Side-chain changes in a minibinder against an archaeal ribonuclease VapC

An arginine, met by glutamates of the binder, stands at the edge of a patch of leucines and isoleucines on the target, the archaeal ribonuclease VapC. A 69-residue minibinder covers this site with its first two helices. All structures and binding effects described here are computed predictions, not measurements.

Target sequence: MTEHYYFDTSIWIDIYDKRGYHGEAAKKLMEKIIMGDHLILYSDIIILELKKLDFSEQEILALFKIAKPDHMRRVHTSKEHIEQARKLAKERDVPLGDALHALLTRENDAQLVSRDRDFEKLKDITITKKPEDLL

Starting binder sequence: MSEDEVVLELLFEFGEDPDDQVAFLRITLEDVDEEERERRLDEYEELAEELGGEKAEQFREVARRLRER

The predicted pose of the binder on its target:
């Protein structure tokens, strides 16, 4: 059965860095997903978050090329997702982007992968795991 | 709200810098055929003009850059 994974921006940063325990774990998870013929889901928000962190267009495309087109799939963000995320962000005191990641992960029946502790505040929406916990 | 309207909302919520907006649209339109690319750019421009003000002015420049080859 094809499994769906959703990486938050921290995991893409770890893959880009390629060094240390965090980079190695993220790279191994990516390889496991590809070898198992599973899917990494992403939304437009990931692209905007990476640009805000000064990743170049070419660096973002190179990261996605590791798994595209066969093991990555873009998921749609709706007005309803944005509205729900604004409410969650305010009520739970989490960044809007994290609320959107959690909602999109649940909507698409995926496993959210992250090291961000803010997702502990959203565990009723989706359960987050670190890369090493999925190896 | 149409998907095109959501894209613009995300751009102005998460990517206020015009250089980031250009990069984002280049990335998201890369795998889109020429006819659909042009349709989306036309729609984005129309929607940005409806917003008015500084957002419309900025997006005119963003769209100009995207149409330059």
């Amino acid at each position: 059965m094809t499994e769906h994974y959703y990486f938050d921006t921290s995991i893409w940063i770890d893959i880009y860095d390629k060094r240390g325990y965090h980079g190695e774990a993220a790279k191994k998870l990516m390889e496991k997903i590809i070898m198992g013929d599973h899917l990494i889901l992403y939304s437009d928000i990931i692209i905007l978050e990476l640009k805000k962190l000064d990743f170049s267009e070419q660096e973002i495309l190179a990261l996605f090329k590791i798994a595209k087109p066969d093991h990555m799939r873009r998921v749609h963000t709706s007005k309803e997702h944005i509205e729900q995320a604004r409410k969650l962000a305010k009520e739970r005191d989490v960044p809007l982007g994290d609320a959107l990641h959690a909602l999109l992960t649940r909507e698409n029946d995926a496993q959210l992968v992250s090291r961000d502790r803010d997702f502990e505040k959203l565990k009723d929406i989706t359960i987050t795991k670190k890369p090493e916990d999925l190896l | 709200m149409s998907e095109d309207e959501v894209v613009l909302e995300l751009l102005f919520e998460f990517g206020e810098d015009p250089d980031d907006q250009v990069a984002f649209l280049r990335i998201t339109l890369e795998d889109v055929d020429e006819e659909e690319r042009e349709r989306r750019l036309d729609e984005y421009e129309e929607l940005a003009e409806e917003l008015g003000g500084e957002k419309a002015e900025q997006f005119r420049e963003v769209a100009r850059r995207l149409r330059e080859r």

In binder helix 1, Glu9 and Glu13 form salt bridges with that arginine, target Arg86, while Glu3 pairs with target Arg74. Binder Phe14 lies among target Ile45, Leu48, Leu96, Gly97 and Leu100, and from helix 2, binder Phe24 and Ile27 meet the surface around target Ile47. Each mutant is compared with its parent, the best design up to that point.

1. With Glu9Lys installed, the binder is predicted to be far inferior to the parent. In helix 1, Glu9 rests against target Ile82 and pairs with Arg86, whereas the mutant cannot be placed reliably on the target. Charge reversal probably turns attraction to the arginine into repulsion.

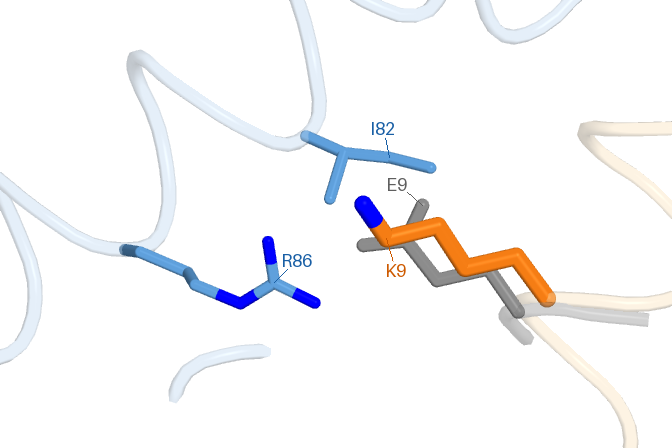
Glu9Lys near target Ile82 and Arg86, with the old side chain in gray, the new one in orange and target residues in blue. Only one of the repeated predictions is pictured each time, with dashes for its possible hydrogen bonds; the text follows the consensus of the predictions, so the two can differ.

2. The Val6Ala mutant is expected to bind more tightly than the parent, and replaces it. Val6 in helix 1 touches target Thr77 and Ser78, of which alanine keeps Ser78. Binder Leu10 now reaches target Thr77 and binder Asp20 pairs with target Lys51, although binder Met1 leaves target Lys79 and binder Arg40 nears the like-charged target Arg74. The smaller side chain may let the helix settle more favorably.

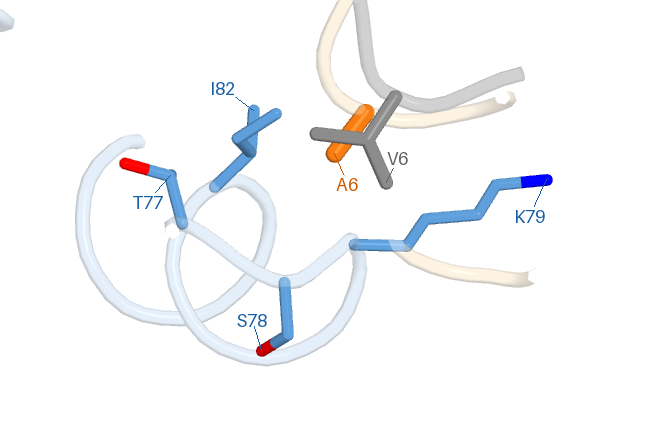
Val6Ala with target Thr77, Ser78, Lys79 and Ile82.

3. The predicted outcome of Thr28Arg is a gain in binding, and the change is carried forward. Thr28 in helix 2 only grazes target Asp44 and Ile47. Arginine forms a salt bridge with Asp44 and lies against target Arg74. The new pairing appears to outweigh both the neighboring positive charge and a lost hydrogen bond between binder Glu3 and target His76.

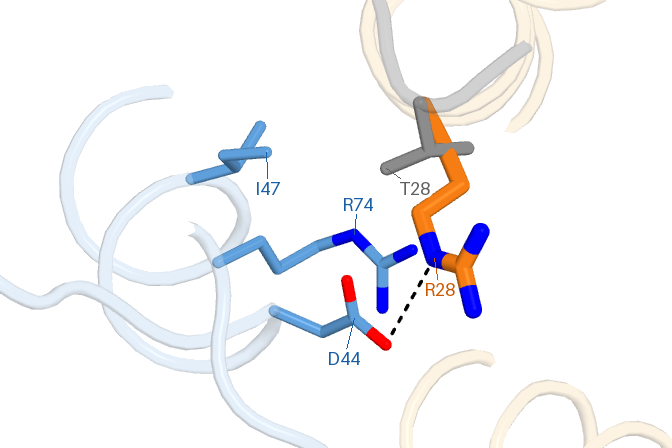
Thr28Arg with target Asp44, Ile47 and Arg74.

4. With Arg28Ala in place, the modelled binder is inferior to the parent. Alanine gives up the contacts with target Asp44 and Arg74, while binder Glu3 regains its hydrogen bond to target His76. This suggests that the arginine helps through its own interactions, beyond simply replacing threonine.

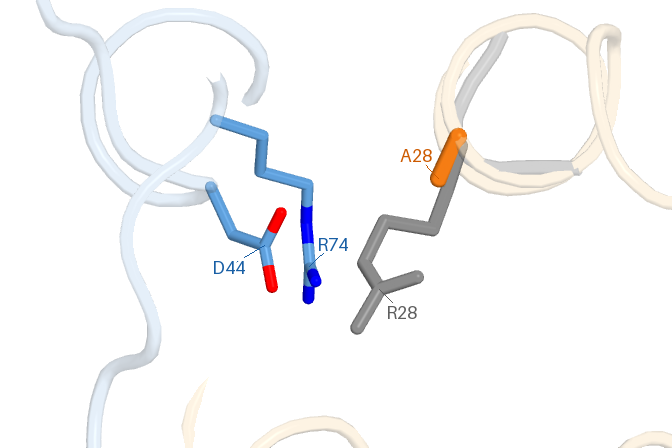
Arg28Ala with target Asp44 and Arg74.

5. Phe24Tyr/Asp31His is expected to bind much more loosely than the parent. Tyrosine keeps the phenylalanine's contacts with target Asp44, Ile47 and Leu48 and adds a hydrogen bond to Asp44, while loop position 31 has no lasting contact in either form. Elsewhere, binder Ala6, Leu10 and Arg28 lose their packing against target Lys79, Ile45 and Arg74, respectively. The hydroxyl may disturb the fit, but the effects of the two changes cannot be separated.

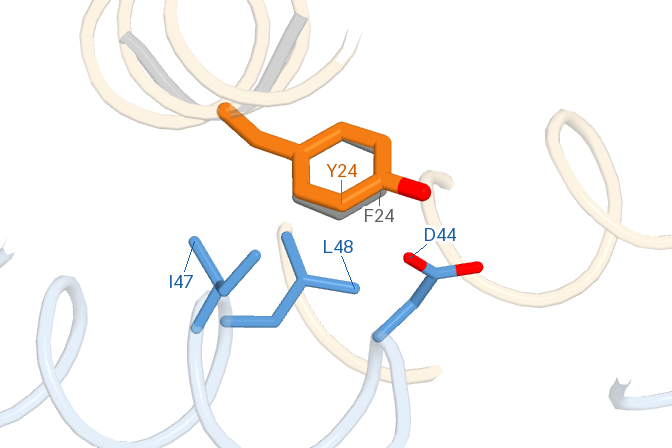
Phe24Tyr with target Asp44, Ile47 and Leu48.

6. The computed outcome of Glu3Leu is a loss of binding. Near the start of helix 1, Glu3 pairs with target Arg74 and leans on His76, whereas leucine merely brushes the histidine. A hydrocarbon side chain seems poorly matched to this polar, basic edge.

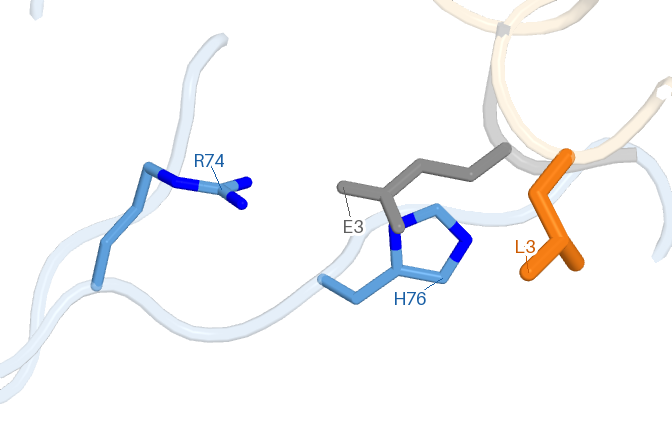
Glu3Leu with target Arg74 and His76.

7. Carrying Glu5Gln/Phe24Trp, the binder is predicted to be greatly inferior. In helix 1, glutamine retains little of Glu5's contact with target Lys79. Tryptophan still covers target Asp44, Ile47 and Leu48, but binder Ala6 and Arg28 no longer pack against target Lys79 and Arg74, respectively. The larger ring, the lost negative charge or both could be responsible.

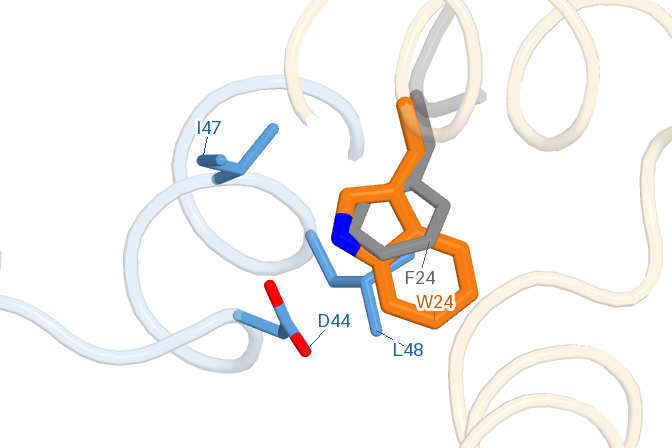
Phe24Trp with target Asp44, Ile47 and Leu48.

8. Gln21Arg/Glu30Arg is modelled as tighter than the parent, and both changes are kept. Position 21 in helix 2 has no persistent target contact before or after, and loop position 30 touches target Leu61 with either side chain. A salt bridge appears elsewhere, between binder Glu16 and target Lys52. Making this very acidic binder less negative may help, but the local contacts do not explain the gain, and neither change can be credited alone.

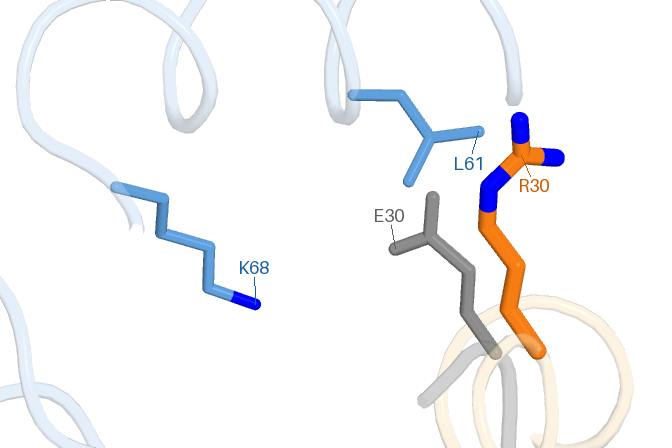
Glu30Arg with target Leu61 and Lys68.

9. The predicted outcome of Ala6Lys/Glu13Gln is a large loss of binding. In the parent, Ala6 sits against target Ser78 and Lys79, and Glu13 pairs with target Arg86 and touches Leu96. The mutant has no dependable bound arrangement. A long cation beside Lys79 and a neutralized partner for Arg86 are both plausible causes.

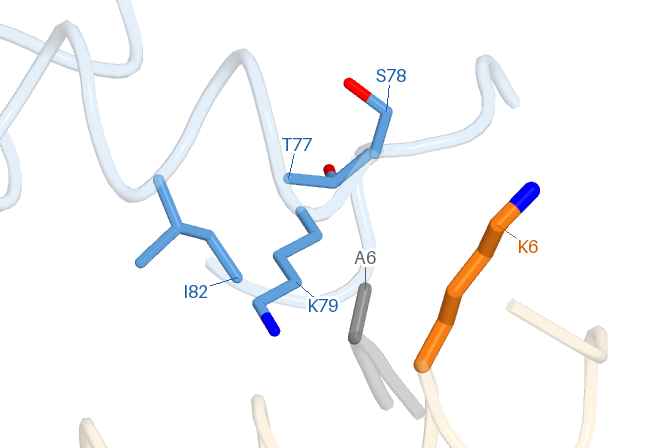
Ala6Lys with target Thr77, Ser78, Lys79 and Ile82.

10. With Leu10Phe installed, the binder is expected to prove far inferior. Leu10 in helix 1 fits against target Ile45, Thr77 and Ile82, and phenylalanine trades Thr77 for target Asp44 and Leu48. Binder Phe14 then loses target Leu48 and Gly97, and the contact with target Lys79 passes from binder Glu5 to Glu9. The new ring probably competes with Phe14 for space.

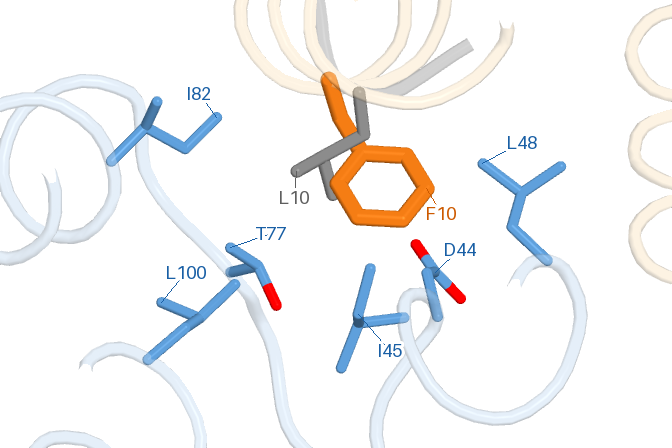
Leu10Phe with target Asp44, Ile45, Leu48, Thr77, Ile82 and Leu100.

11. Leu10Ala/Glu13Gln is computed to bind far more loosely than the parent. Alanine loses the leucine's packing and scarcely reaches target Ile45, Leu48 and Ile82. Glutamine keeps target Leu96 but offers Arg86 a hydrogen bond in place of a salt bridge, and binder Glu5 and Ala6 both leave target Lys79. Poorer hydrophobic filling and weaker charge pairing may each contribute.

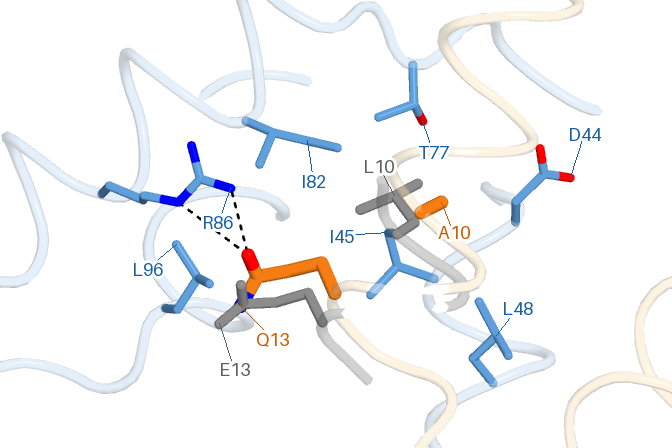
Leu10Ala/Glu13Gln with target Asp44, Ile45, Leu48, Thr77, Ile82, Arg86 and Leu96.

12. The modelled result of Asp20Lys/Arg28Asn is a large loss of binding. In helix 2, Lys20 stays against target Lys51, as the aspartate does, and adds a salt bridge to target Asp54. Asn28 reduces the salt bridge with target Asp44 to a hydrogen bond and leaves Arg74. Binder Ala6 also loses target Lys79, and binder Phe14 loses target Gly97. Removing the arginine probably accounts for part of the loss, though Lys20 may carry its own cost.

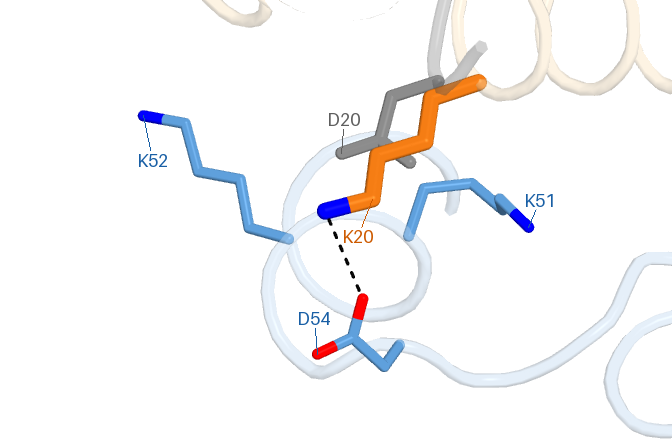
Asp20Lys with target Lys51, Lys52 and Asp54.

13. With Glu13Trp, the binder is predicted to be inferior to the parent. Tryptophan retains contact with target Leu96 but forfeits the salt bridge to Arg86. Binder Glu5 and Ala6 part from target Lys79, and binder Leu10 from target Ile45. Extra nonpolar surface apparently does not substitute for the charge here.

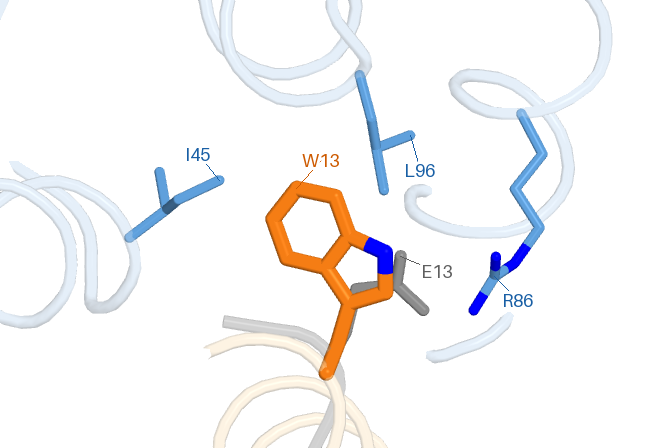
Glu13Trp with target Ile45, Arg86 and Leu96.

14. Arg28Ala, now made in the parent that carries Arg21 and Arg30, is again expected to loosen binding. Alanine only skims target Asp44, losing the salt bridge and the contact with Arg74. A new pairing between binder Asp31 and target Lys68 seems insufficient to compensate.

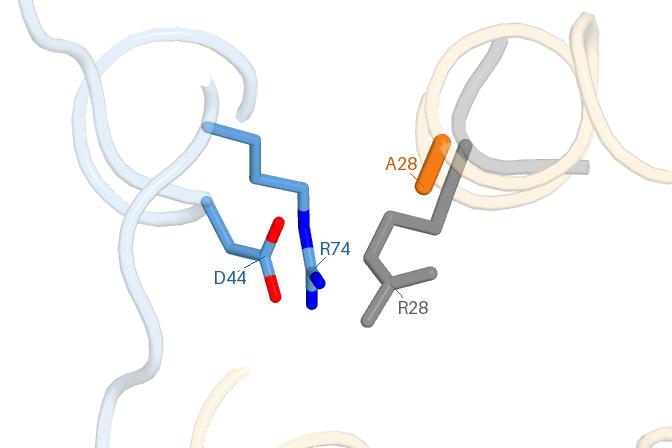
Arg28Ala with target Asp44 and Arg74.

15. The computed outcome of Asp4Ser/Pro18Ile is a gain in binding, and this mutant becomes the parent. Neither position 4 in helix 1 nor position 18 in helix 2 engages the target steadily, before or after, so the contacts offer no explanation. An effect on helix conformation or overall charge is possible, but cannot be assigned to either change.

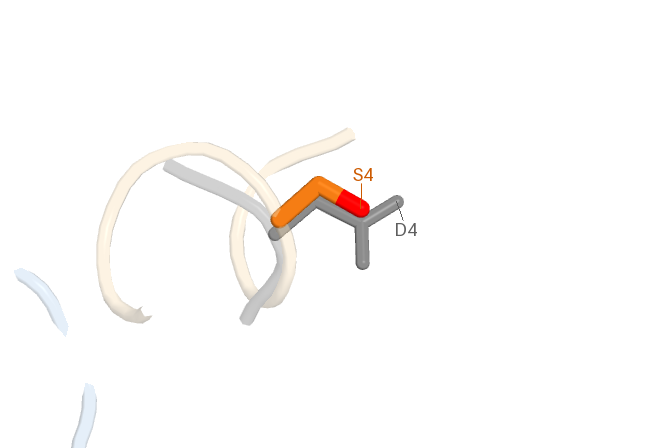
Asp4Ser, with no target residue near enough to be drawn.

16. With Glu3Asp installed, the binder is predicted to be about equivalent, and the parent is retained. The shorter acid loses the salt bridge to target Arg74 but stays against His76 and forms a hydrogen bond with it. One polar interaction appears to stand in for the other.

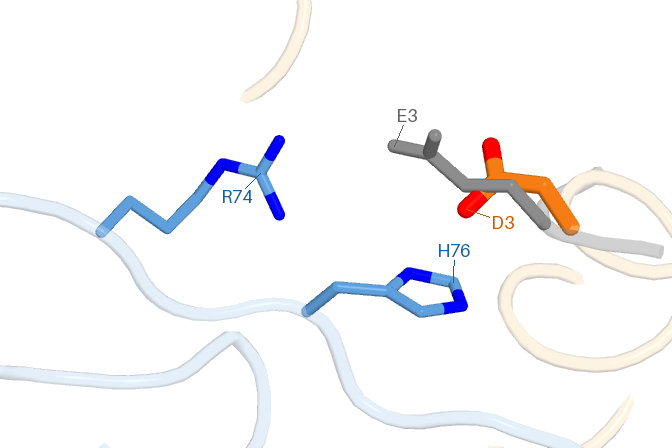
Glu3Asp with target Arg74 and His76.

17. The Glu3Ile mutant is expected to bind much more loosely than the parent. Glutamate engages target Arg74 and His76, whereas no convincing complex emerges with isoleucine. Like leucine, it lacks a polar group for these partners, and its branching near the backbone may add a further penalty in a helix.

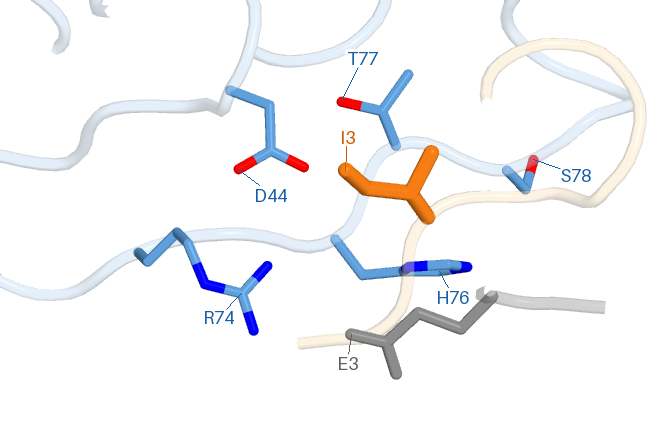
Glu3Ile, laid onto the parent's pose, with target Asp44, Arg74, His76, Thr77 and Ser78.

The best design overall is mutant 15, which carries Asp4Ser/Val6Ala/Pro18Ile/Gln21Arg/Thr28Arg/Glu30Arg. It is predicted to bind far better than the starting design, and its interface is modelled with confidence.

Final binder sequence: MSESEAVLELLFEFGEDIDDRVAFLRIRLRDVDEEERERRLDEYEELAEELGGEKAEQFREVARRLRER

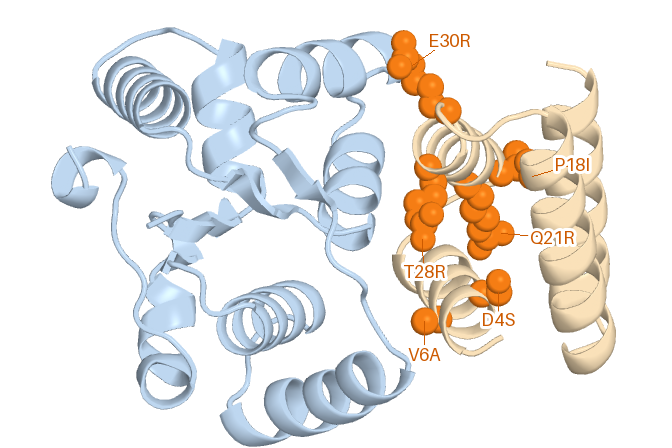
The whole final complex, with the target in pale blue, the binder in pale orange and side chains that differ from the start as orange spheres.

The predictions favor a closely fitted hydrophobic center bordered by matched charges. Binder Leu10, Phe14, Phe24 and Ile27 form that center over target Ile45, Ile47, Leu48 and their neighbors, although the roles of Phe14 and Ile27 rest on contacts alone. Around it, the favored binder has glutamates at positions 9 and 13 for target Arg86, either acid at position 3 for the edge formed by target Arg74 and His76, arginine at position 28 for target Asp44, and a small residue at position 6 beside target Ser78. Binder Arg21 with Arg30, and Ser4 with Ile18, are favored as pairs for reasons that remain uncertain.

The same predictions argue against a positive charge at binder position 9, aliphatic residues at 3, aromatic rings at 10 or 13, and shortening of Arg28. Lysine at 6 or 20, alanine at 10, glutamine at 13 and larger rings at 24 are also suspect, though each is seen only alongside another change.